The target was the multifunctional methyltransferase subunit TRM112-like protein At1g22270.

Target sequence: MRLLTHNMLSSTIKGVSNGFPLTIEAAKVVEKQVDMNSDFLKNIFSKIEWKPFVEAAKTLGFSELPEEDVQPSLLDSHEFLTKFHHALLEIHLEEGALVCPETGRKFPVNKGIPNMLLLEDEV

Starting minibinder: QSLEEEFRKHLRKGFGGYFPEDAEDLAKILAQVFKYVKKNPNARKLIKRVFNKLPGNEEALKEIQ

Folding the sequences together gives this model.
């Protein structure tokens, strides 16, 4: 699972009010090279929930992202684009869990894919 | 066509034809979540959140109403 995907996911448990972000429990993290697309990065930047993204990146071992004063002018920096690209698309959670922040329910991640299926009482 | 394949088509469009692995992974997740969409507002919110973040998916958002 890439952090682009993590930034889109929330708890689907019935009755949860504040299901975003999902907390990451990492068991296996890998890095995979991905060709940079600066136009994609510039278009997606405004859609990223930045604070959850930075915290998730730290959990997966990458702490070089700016935490504050993140503005669109950063997109003019190749150094920033490289770090943004790396954290967003090149770090992969292979094994672990995504945890509902309200209920503590764990959605397992195996082979890079979260299992988001619900129990009968969670629907 | 399977529901997963329909999601994959829309997600690939939203990624601009890039990142086919992400589109496939998200399509699997959305296919799971869509099982609950009629009864579960949080399932609907997740699917809408995905398509609101990806550029060019306005048509997919209409289909999820």
């Amino acid at each position: 699972m890439r952090l682009l995907t993590h930034n889109m996911l929330s708890s689907t448990i019935k009755g949860v009010s504040n299901g975003f972000p999902l907390t990451i429990e990492a068991a296996k993290v890998v890095e995979k090279q991905v060709d940079m697309n600066s136009d994609f990065l510039k278009n997606i930047f405004s859609k990223i929930e930045w604070k959850p993204f930075v915290e998730a990146a730290k959990t997966l071992g990458f702490s070089e992202l700016p935490e504050e004063d993140v503005q669109p002018s950063l997109l003019d920096s190749h150094e920033f684009l490289t770090k943004f690209h790396h954290a967003l698309l090149e770090i992969h959670l292979e094994e672990g869990a995504l945890v509902c922040p309200e209920t503590g329910r764990k959605f397992p991640v195996n082979k890079g894919i979260p299992n988001m299926l619900l129990l009968e009482d969670e629907v | 066509q399977s529901l997963e394949e329909e999601f994959r088509k829309h997600l690939r469009k939203g990624f601009g034809g890039y990142f086919p692995e992400d589109a496939e992974d998200l399509a699997k997740i959305l296919a799971q979540v869509f099982k609950y969409v009629k009864k579960n507002p949080n399932a609907r919110k997740l699917i809408k959140r995905v398509f609101n973040k990806l550029p060019g998916n306005e048509e997919a958002l209409k289909e999820i109403q």

All structures and binding effects below were computed by a model rather than measured.

## Mutant 1: E21->Q

Binder E21, in helix 2, formed salt bridges with target R2 and K32. The mutant ranked level with the starting design, which remained the baseline. Neutral Q21 kept no lasting contact, suggesting that those charge pairs contributed little.

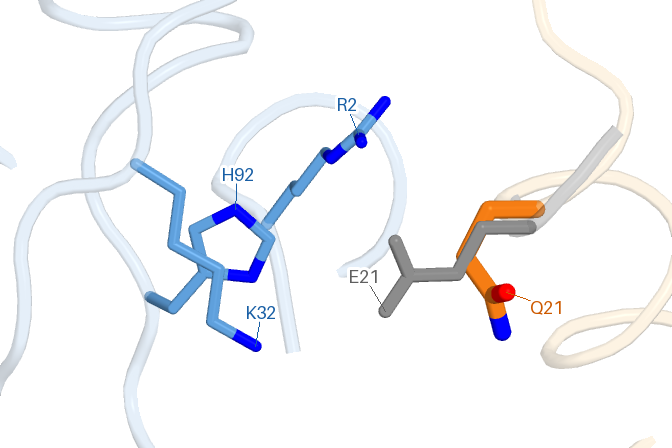
E21->Q near target R2, K32 and H92, with the old side chain gray, the new one orange and target residues blue. Dashes in these pictures mark polar contacts in a single prediction; the description keeps to bonds found in a majority of the models.

## Mutant 2: N42->S

In helix 3, binder N42 lay against target T12 and hydrogen-bonded to the backbone of I13 and V16. The score was essentially unchanged, and the baseline stood. Serine preserved all these contacts, so a small hydroxyl could apparently replace the amide.

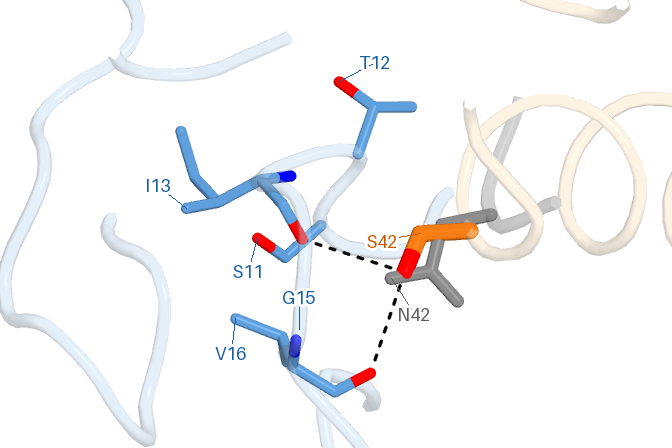
N42->S beside target T12, I13 and V16.

## Mutant 3: E21->R/Q32->F

Binder E21 paired with target R2 and K32, while binder Q32, further along helix 2, hydrogen-bonded to the target's M116 backbone and touched L117. The predicted loss was large, and both mutations were dropped. The model could not place the binder reliably. Arginine may have repelled the target's positive charges, and phenylalanine lacked glutamine's hydrogen-bonding group, but neither effect was isolated.

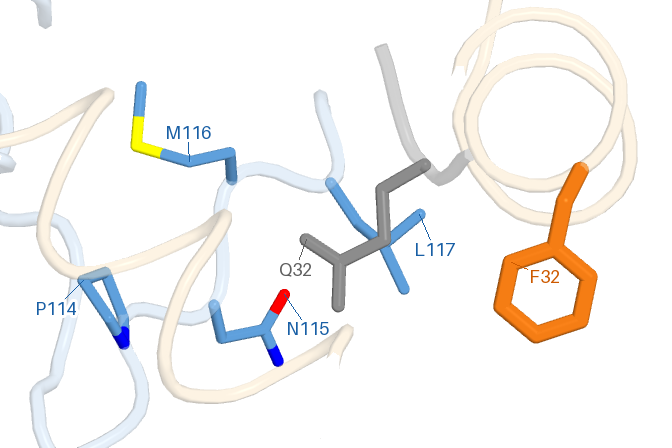
Q32->F, overlaid on the baseline's pose, near target M116 and L117.

## Mutant 4: N42->T/K53->R

Binder N42 met target T12, I13 and V16; binder K53, in helix 3, touched target M8 and K47 and bonded to the latter's backbone. The mutant performed like the baseline in silico and was not kept. T42 touched target T12 and I13 without the backbone bonds. R53 added hydrogen bonds to target N7 and a salt bridge with E49, so gains and losses may have cancelled.

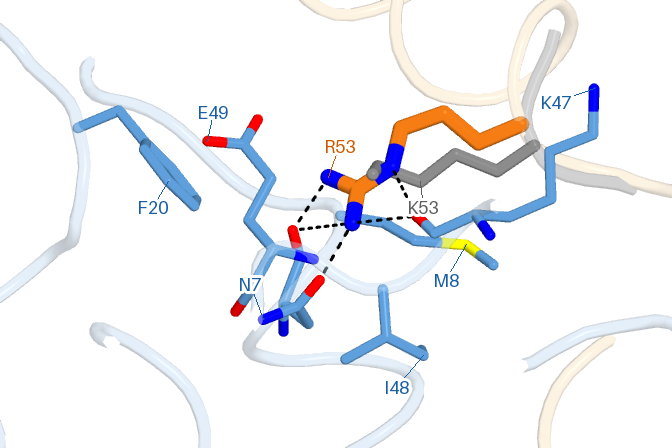
K53->R among target N7, M8, K47 and E49.

## Mutant 5: F15->S/L46->V

Binder F15, in helix 1, rested on target L4 and F40, and binder L46, in helix 3, on target L9, S10 and T12. No clear gain or loss was predicted, leaving the baseline in place. S15 only grazed target F40, and V46 retained just target S10. The contacts did not explain why smaller side chains cost so little.

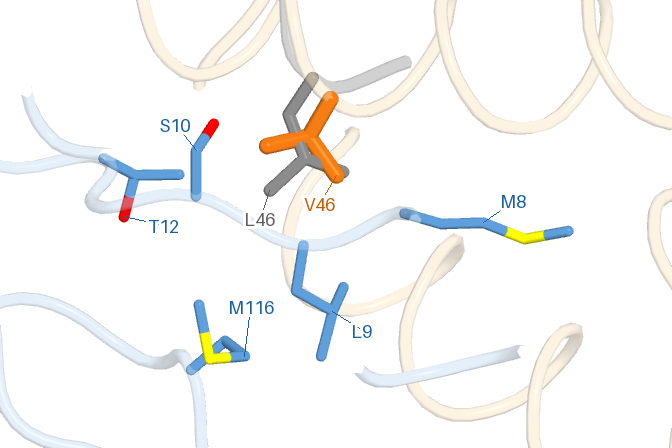
L46->V beside target L9, S10 and T12.

## Mutant 6: E21->N/D22->L

Both acidic residues on binder helix 2 formed salt bridges with target R2, and E21 also paired with target K32. This mutant outperformed the baseline in silico and replaced it. N21 scarcely reached target R2, whereas L22 lay against it. Since removing the charge at position 21 had been neutral, leucine was the likelier contributor, perhaps because it was easier to bury than aspartate, though it was not tested alone.

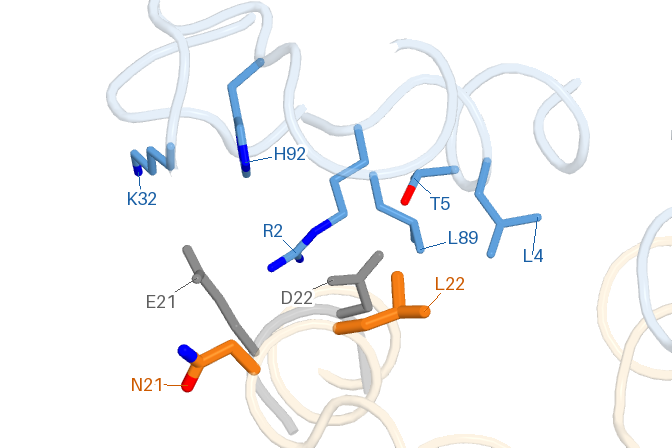
E21->N/D22->L near target R2, L4 and K32.

## Mutant 7: Q32->M/R49->I

Binder Q32 bonded to the target's M116 backbone and touched L117. Binder R49, in helix 3, contacted target M8 and F20 and paired with E49. The mutant scored far below the baseline and was discarded. M32 touched target N115 instead, I49 made only glancing contacts, and binder Y36 lost its packing against target L118 and V123. Losing the glutamine's hydrogen bond plausibly loosened this region, although either mutation could have contributed.

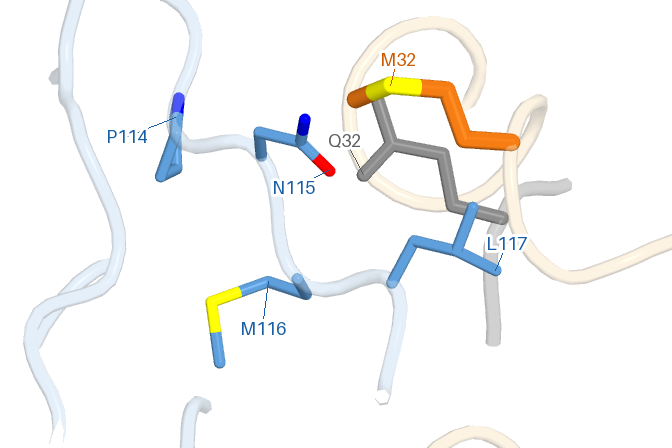
Q32->M alongside target N115, M116 and L117.

## Mutant 8: Y18->Q/F34->H

Binder Y18, in a loop, leaned on target N37 and F40; binder F34, in helix 2, had no stable target contact. The result was a predicted gain, and both mutations entered the baseline. Q18 hydrogen-bonded to target N37, while H34 stayed out of contact. Pairing two amides may have suited this polar spot, but an indirect effect of H34 remained possible.

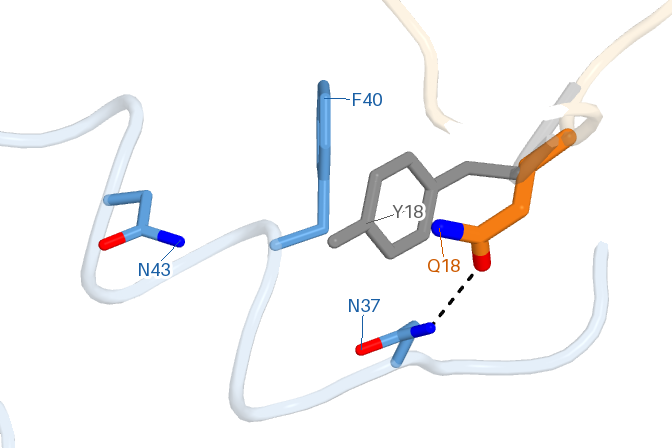
Y18->Q near target N37, F40 and N43.

## Mutant 9: F15->Y/K39->V

Binder F15 contacted target F40, and the binder's loop residue K39 brushed target V123. The mutant ranked alongside the baseline and was not adopted. Y15 kept the ring contact and added a hydrogen bond to target N43, while V39 remained peripheral. The new bond may merely have replaced one to water.

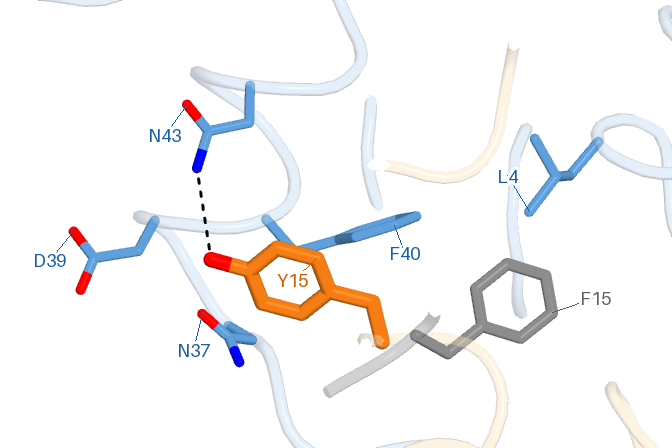
F15->Y near target F40 and N43.

## Mutant 10: L22->D/D25->T

On binder helix 2, L22 touched target R2 and D25 touched target I113. The pair was far inferior by the score, so the baseline stayed. No reliable binding arrangement emerged. This fitted a preference for leucine at position 22, but the starting design had docked with aspartate there, so T25 or the altered surroundings probably mattered too.

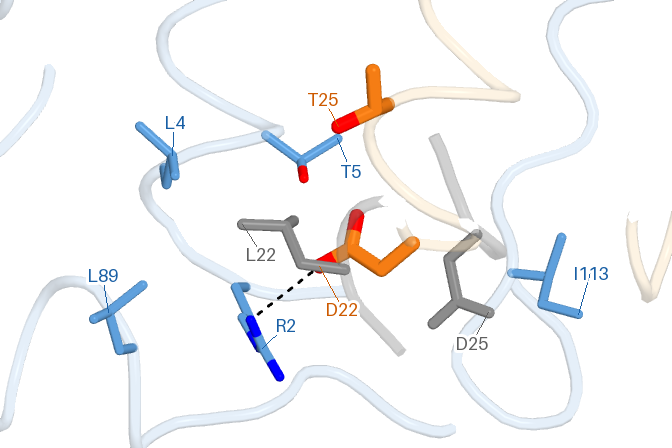
L22->D/D25->T with target R2, L4 and I113.

## Mutant 11: I29->L/N40->T

Binder I29, in helix 2, sat against target L9, P114 and M116. In the following loop, N40 bonded to the target's T12 backbone and touched V123. The score hardly moved, and neither mutation was retained. L29 covered the same hydrophobic patch, and T40 kept the backbone bond while touching target K14. Both apparently conserved the useful chemistry.

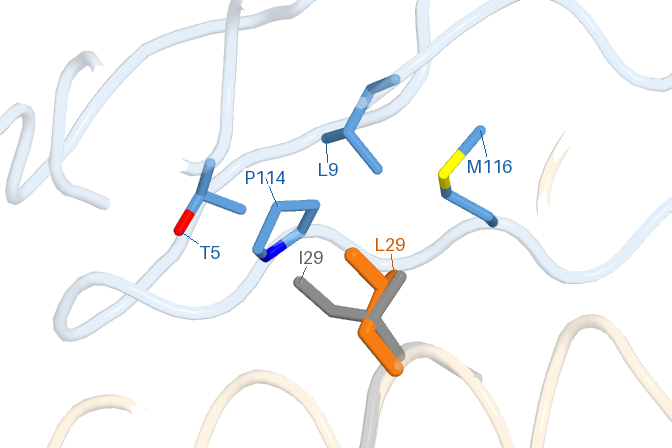
I29->L against target L9, P114 and M116.

## Mutant 12: V33->A/R49->M

Binder V33, in helix 2, touched target M116. Binder R49 contacted target M8 and F20, bonded to the N7 backbone and paired with E49. The mutant underperformed in silico and was set aside. A33 had no steady partner, and M49 kept only target M8. Lost hydrophobic contact at position 33 was a plausible cause, though it could not be separated from the loss of arginine.

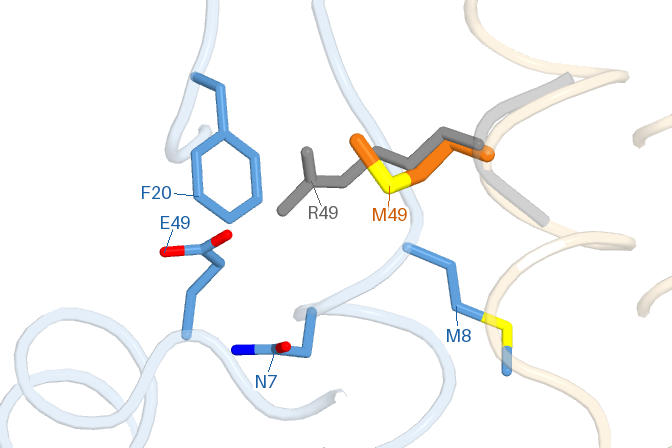
R49->M near target N7, M8, F20 and E49.

## Mutant 13: F15->Y/K28->H

Binder F15 rested on target F40, while K28, on binder helix 2, skimmed target I113. This combination ranked lower and was not carried forward. Both new residues kept those contacts, but binder D25 lost target I113, and binder I29 and V33 lost target M116. Because Y15 had been tolerated in mutant 9, suspicion fell on H28, which may have disturbed the seating of helix 2.

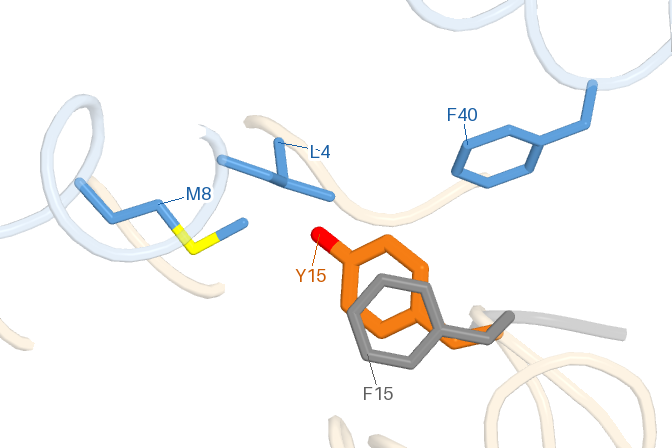
F15->Y beside target L4, M8 and F40.

## Mutant 14: E63->L

Binder E63, in helix 4, made no consistent contact with the target. The mutant scored above the baseline and took its place. L63 did not engage the target either; elsewhere, binder F15 gained target M8, while binder I29 and L46 lost target M116. These shifts offered no clear explanation, though leucine might have stabilized the binder's own fold.

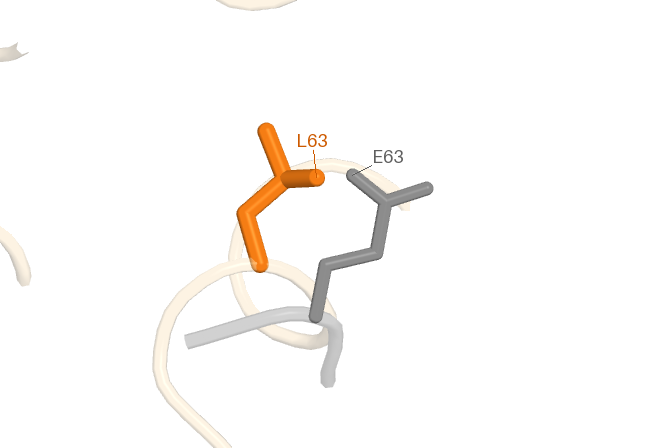
E63->L, with no target residue close enough to draw.

## Mutant 15: R49->V/K53->Y

Binder R49 touched target M8 and F20. Binder K53 touched target M8 and K47 and bonded to N7 and the K47 backbone. The prediction was about even, and the baseline was retained. V49 barely reached target M8, but Y53 spread across target L4, M8, I44 and K47 and bonded to N7. Either the aromatic ring compensated, or the arginine was dispensable.

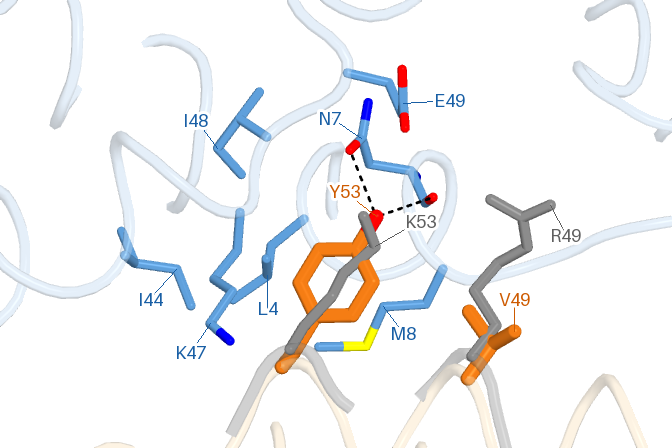
R49->V/K53->Y among target L4, N7, M8, I44 and K47.

## Mutant 16: F19->E/L22->D

The binder's loop residue F19 nestled against target V34, F40 and L89, and binder L22 against target R2. A large predicted loss ruled the mutant out. The model found no dependable placement for it. Putting a carboxylate on that hydrophobic patch was probably costly, but the return to D22 may have shared the blame.

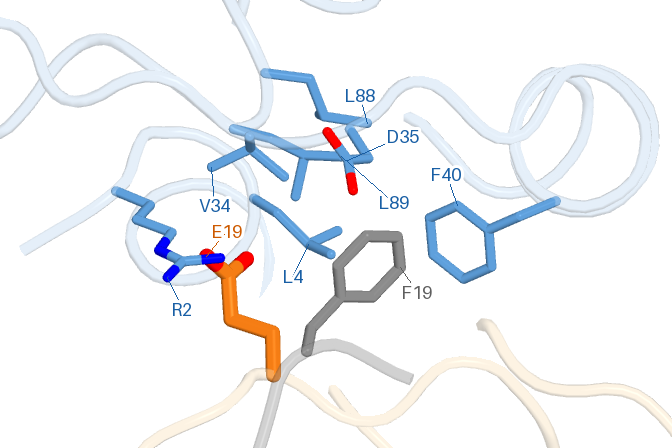
F19->E, overlaid on the baseline's pose, near target V34, F40 and L89.

## Mutant 17: L46->H/R49->F

Binder L46 lay on target L9, S10 and T12, and binder R49 on target M8 and F20. The mutant ranked far lower and was rejected. Both replacements kept those partners, and H46 even bonded to the target's M8 and S10 backbone. Local contacts therefore did not explain the loss; burying a polar histidine or accommodating two rigid rings may have been unfavorable.

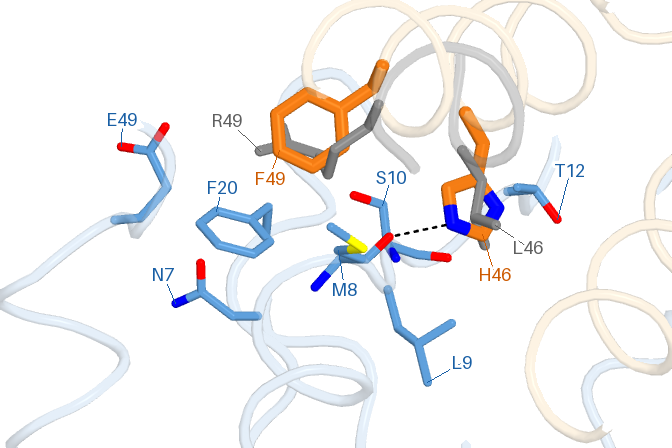
L46->H/R49->F near target M8, S10, T12 and F20.

## The resulting design

Mutant 14 was the overall best, carrying Y18->Q/E21->N/D22->L/F34->H/E63->L, and it ranked far higher than the start.

Final sequence: QSLEEEFRKHLRKGFGGQFPNLAEDLAKILAQVHKYVKKNPNARKLIKRVFNKLPGNEEALKLIQ

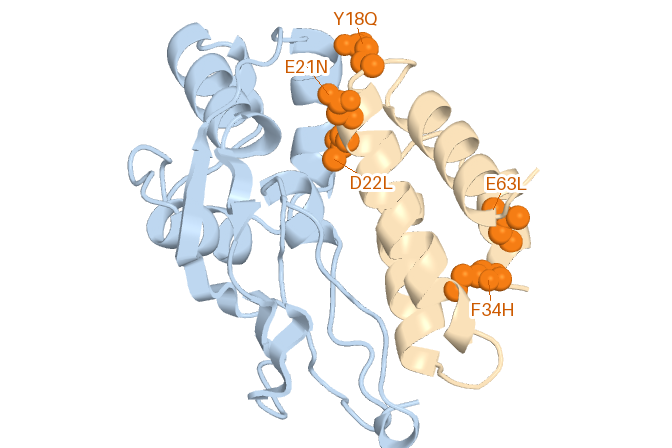
The final complex, with the target pale blue, the binder pale orange and side chains that differ from the start as orange spheres.

The predictions favored hydrophobic packing combined with hydrogen bonds to the target's loop backbones. At one end, aromatic binder F19 covered target V34, F40 and L89, flanked by an amide, Q18, facing target N37 and a nonpolar L22 facing target R2. Along binder helix 2, aliphatic I29 and V33 met the patch around target L9, P114 and M116, while binder Q32 and Y36 bonded to the target backbone at M116 and L118. Binder L46, R49, V50, K53 and L54 covered the stretch around target M8. Away from the interface, leucine was preferred to glutamate at binder position 63.

The model accepted small polar residues at binder positions 40 and 42, leucine at 29, valine at 46, and long or aromatic hydrogen-bonding side chains at 53. It disfavored combinations that put acids at 19 or 22, removed the amide at 32, shrank 33, or placed histidine at 28 or 46, though each warning came from paired mutations. Overall, the predictions favored preserving the hydrophobic patches and the backbone bond of binder Q32 over simply adding salt bridges or hydrogen bonds.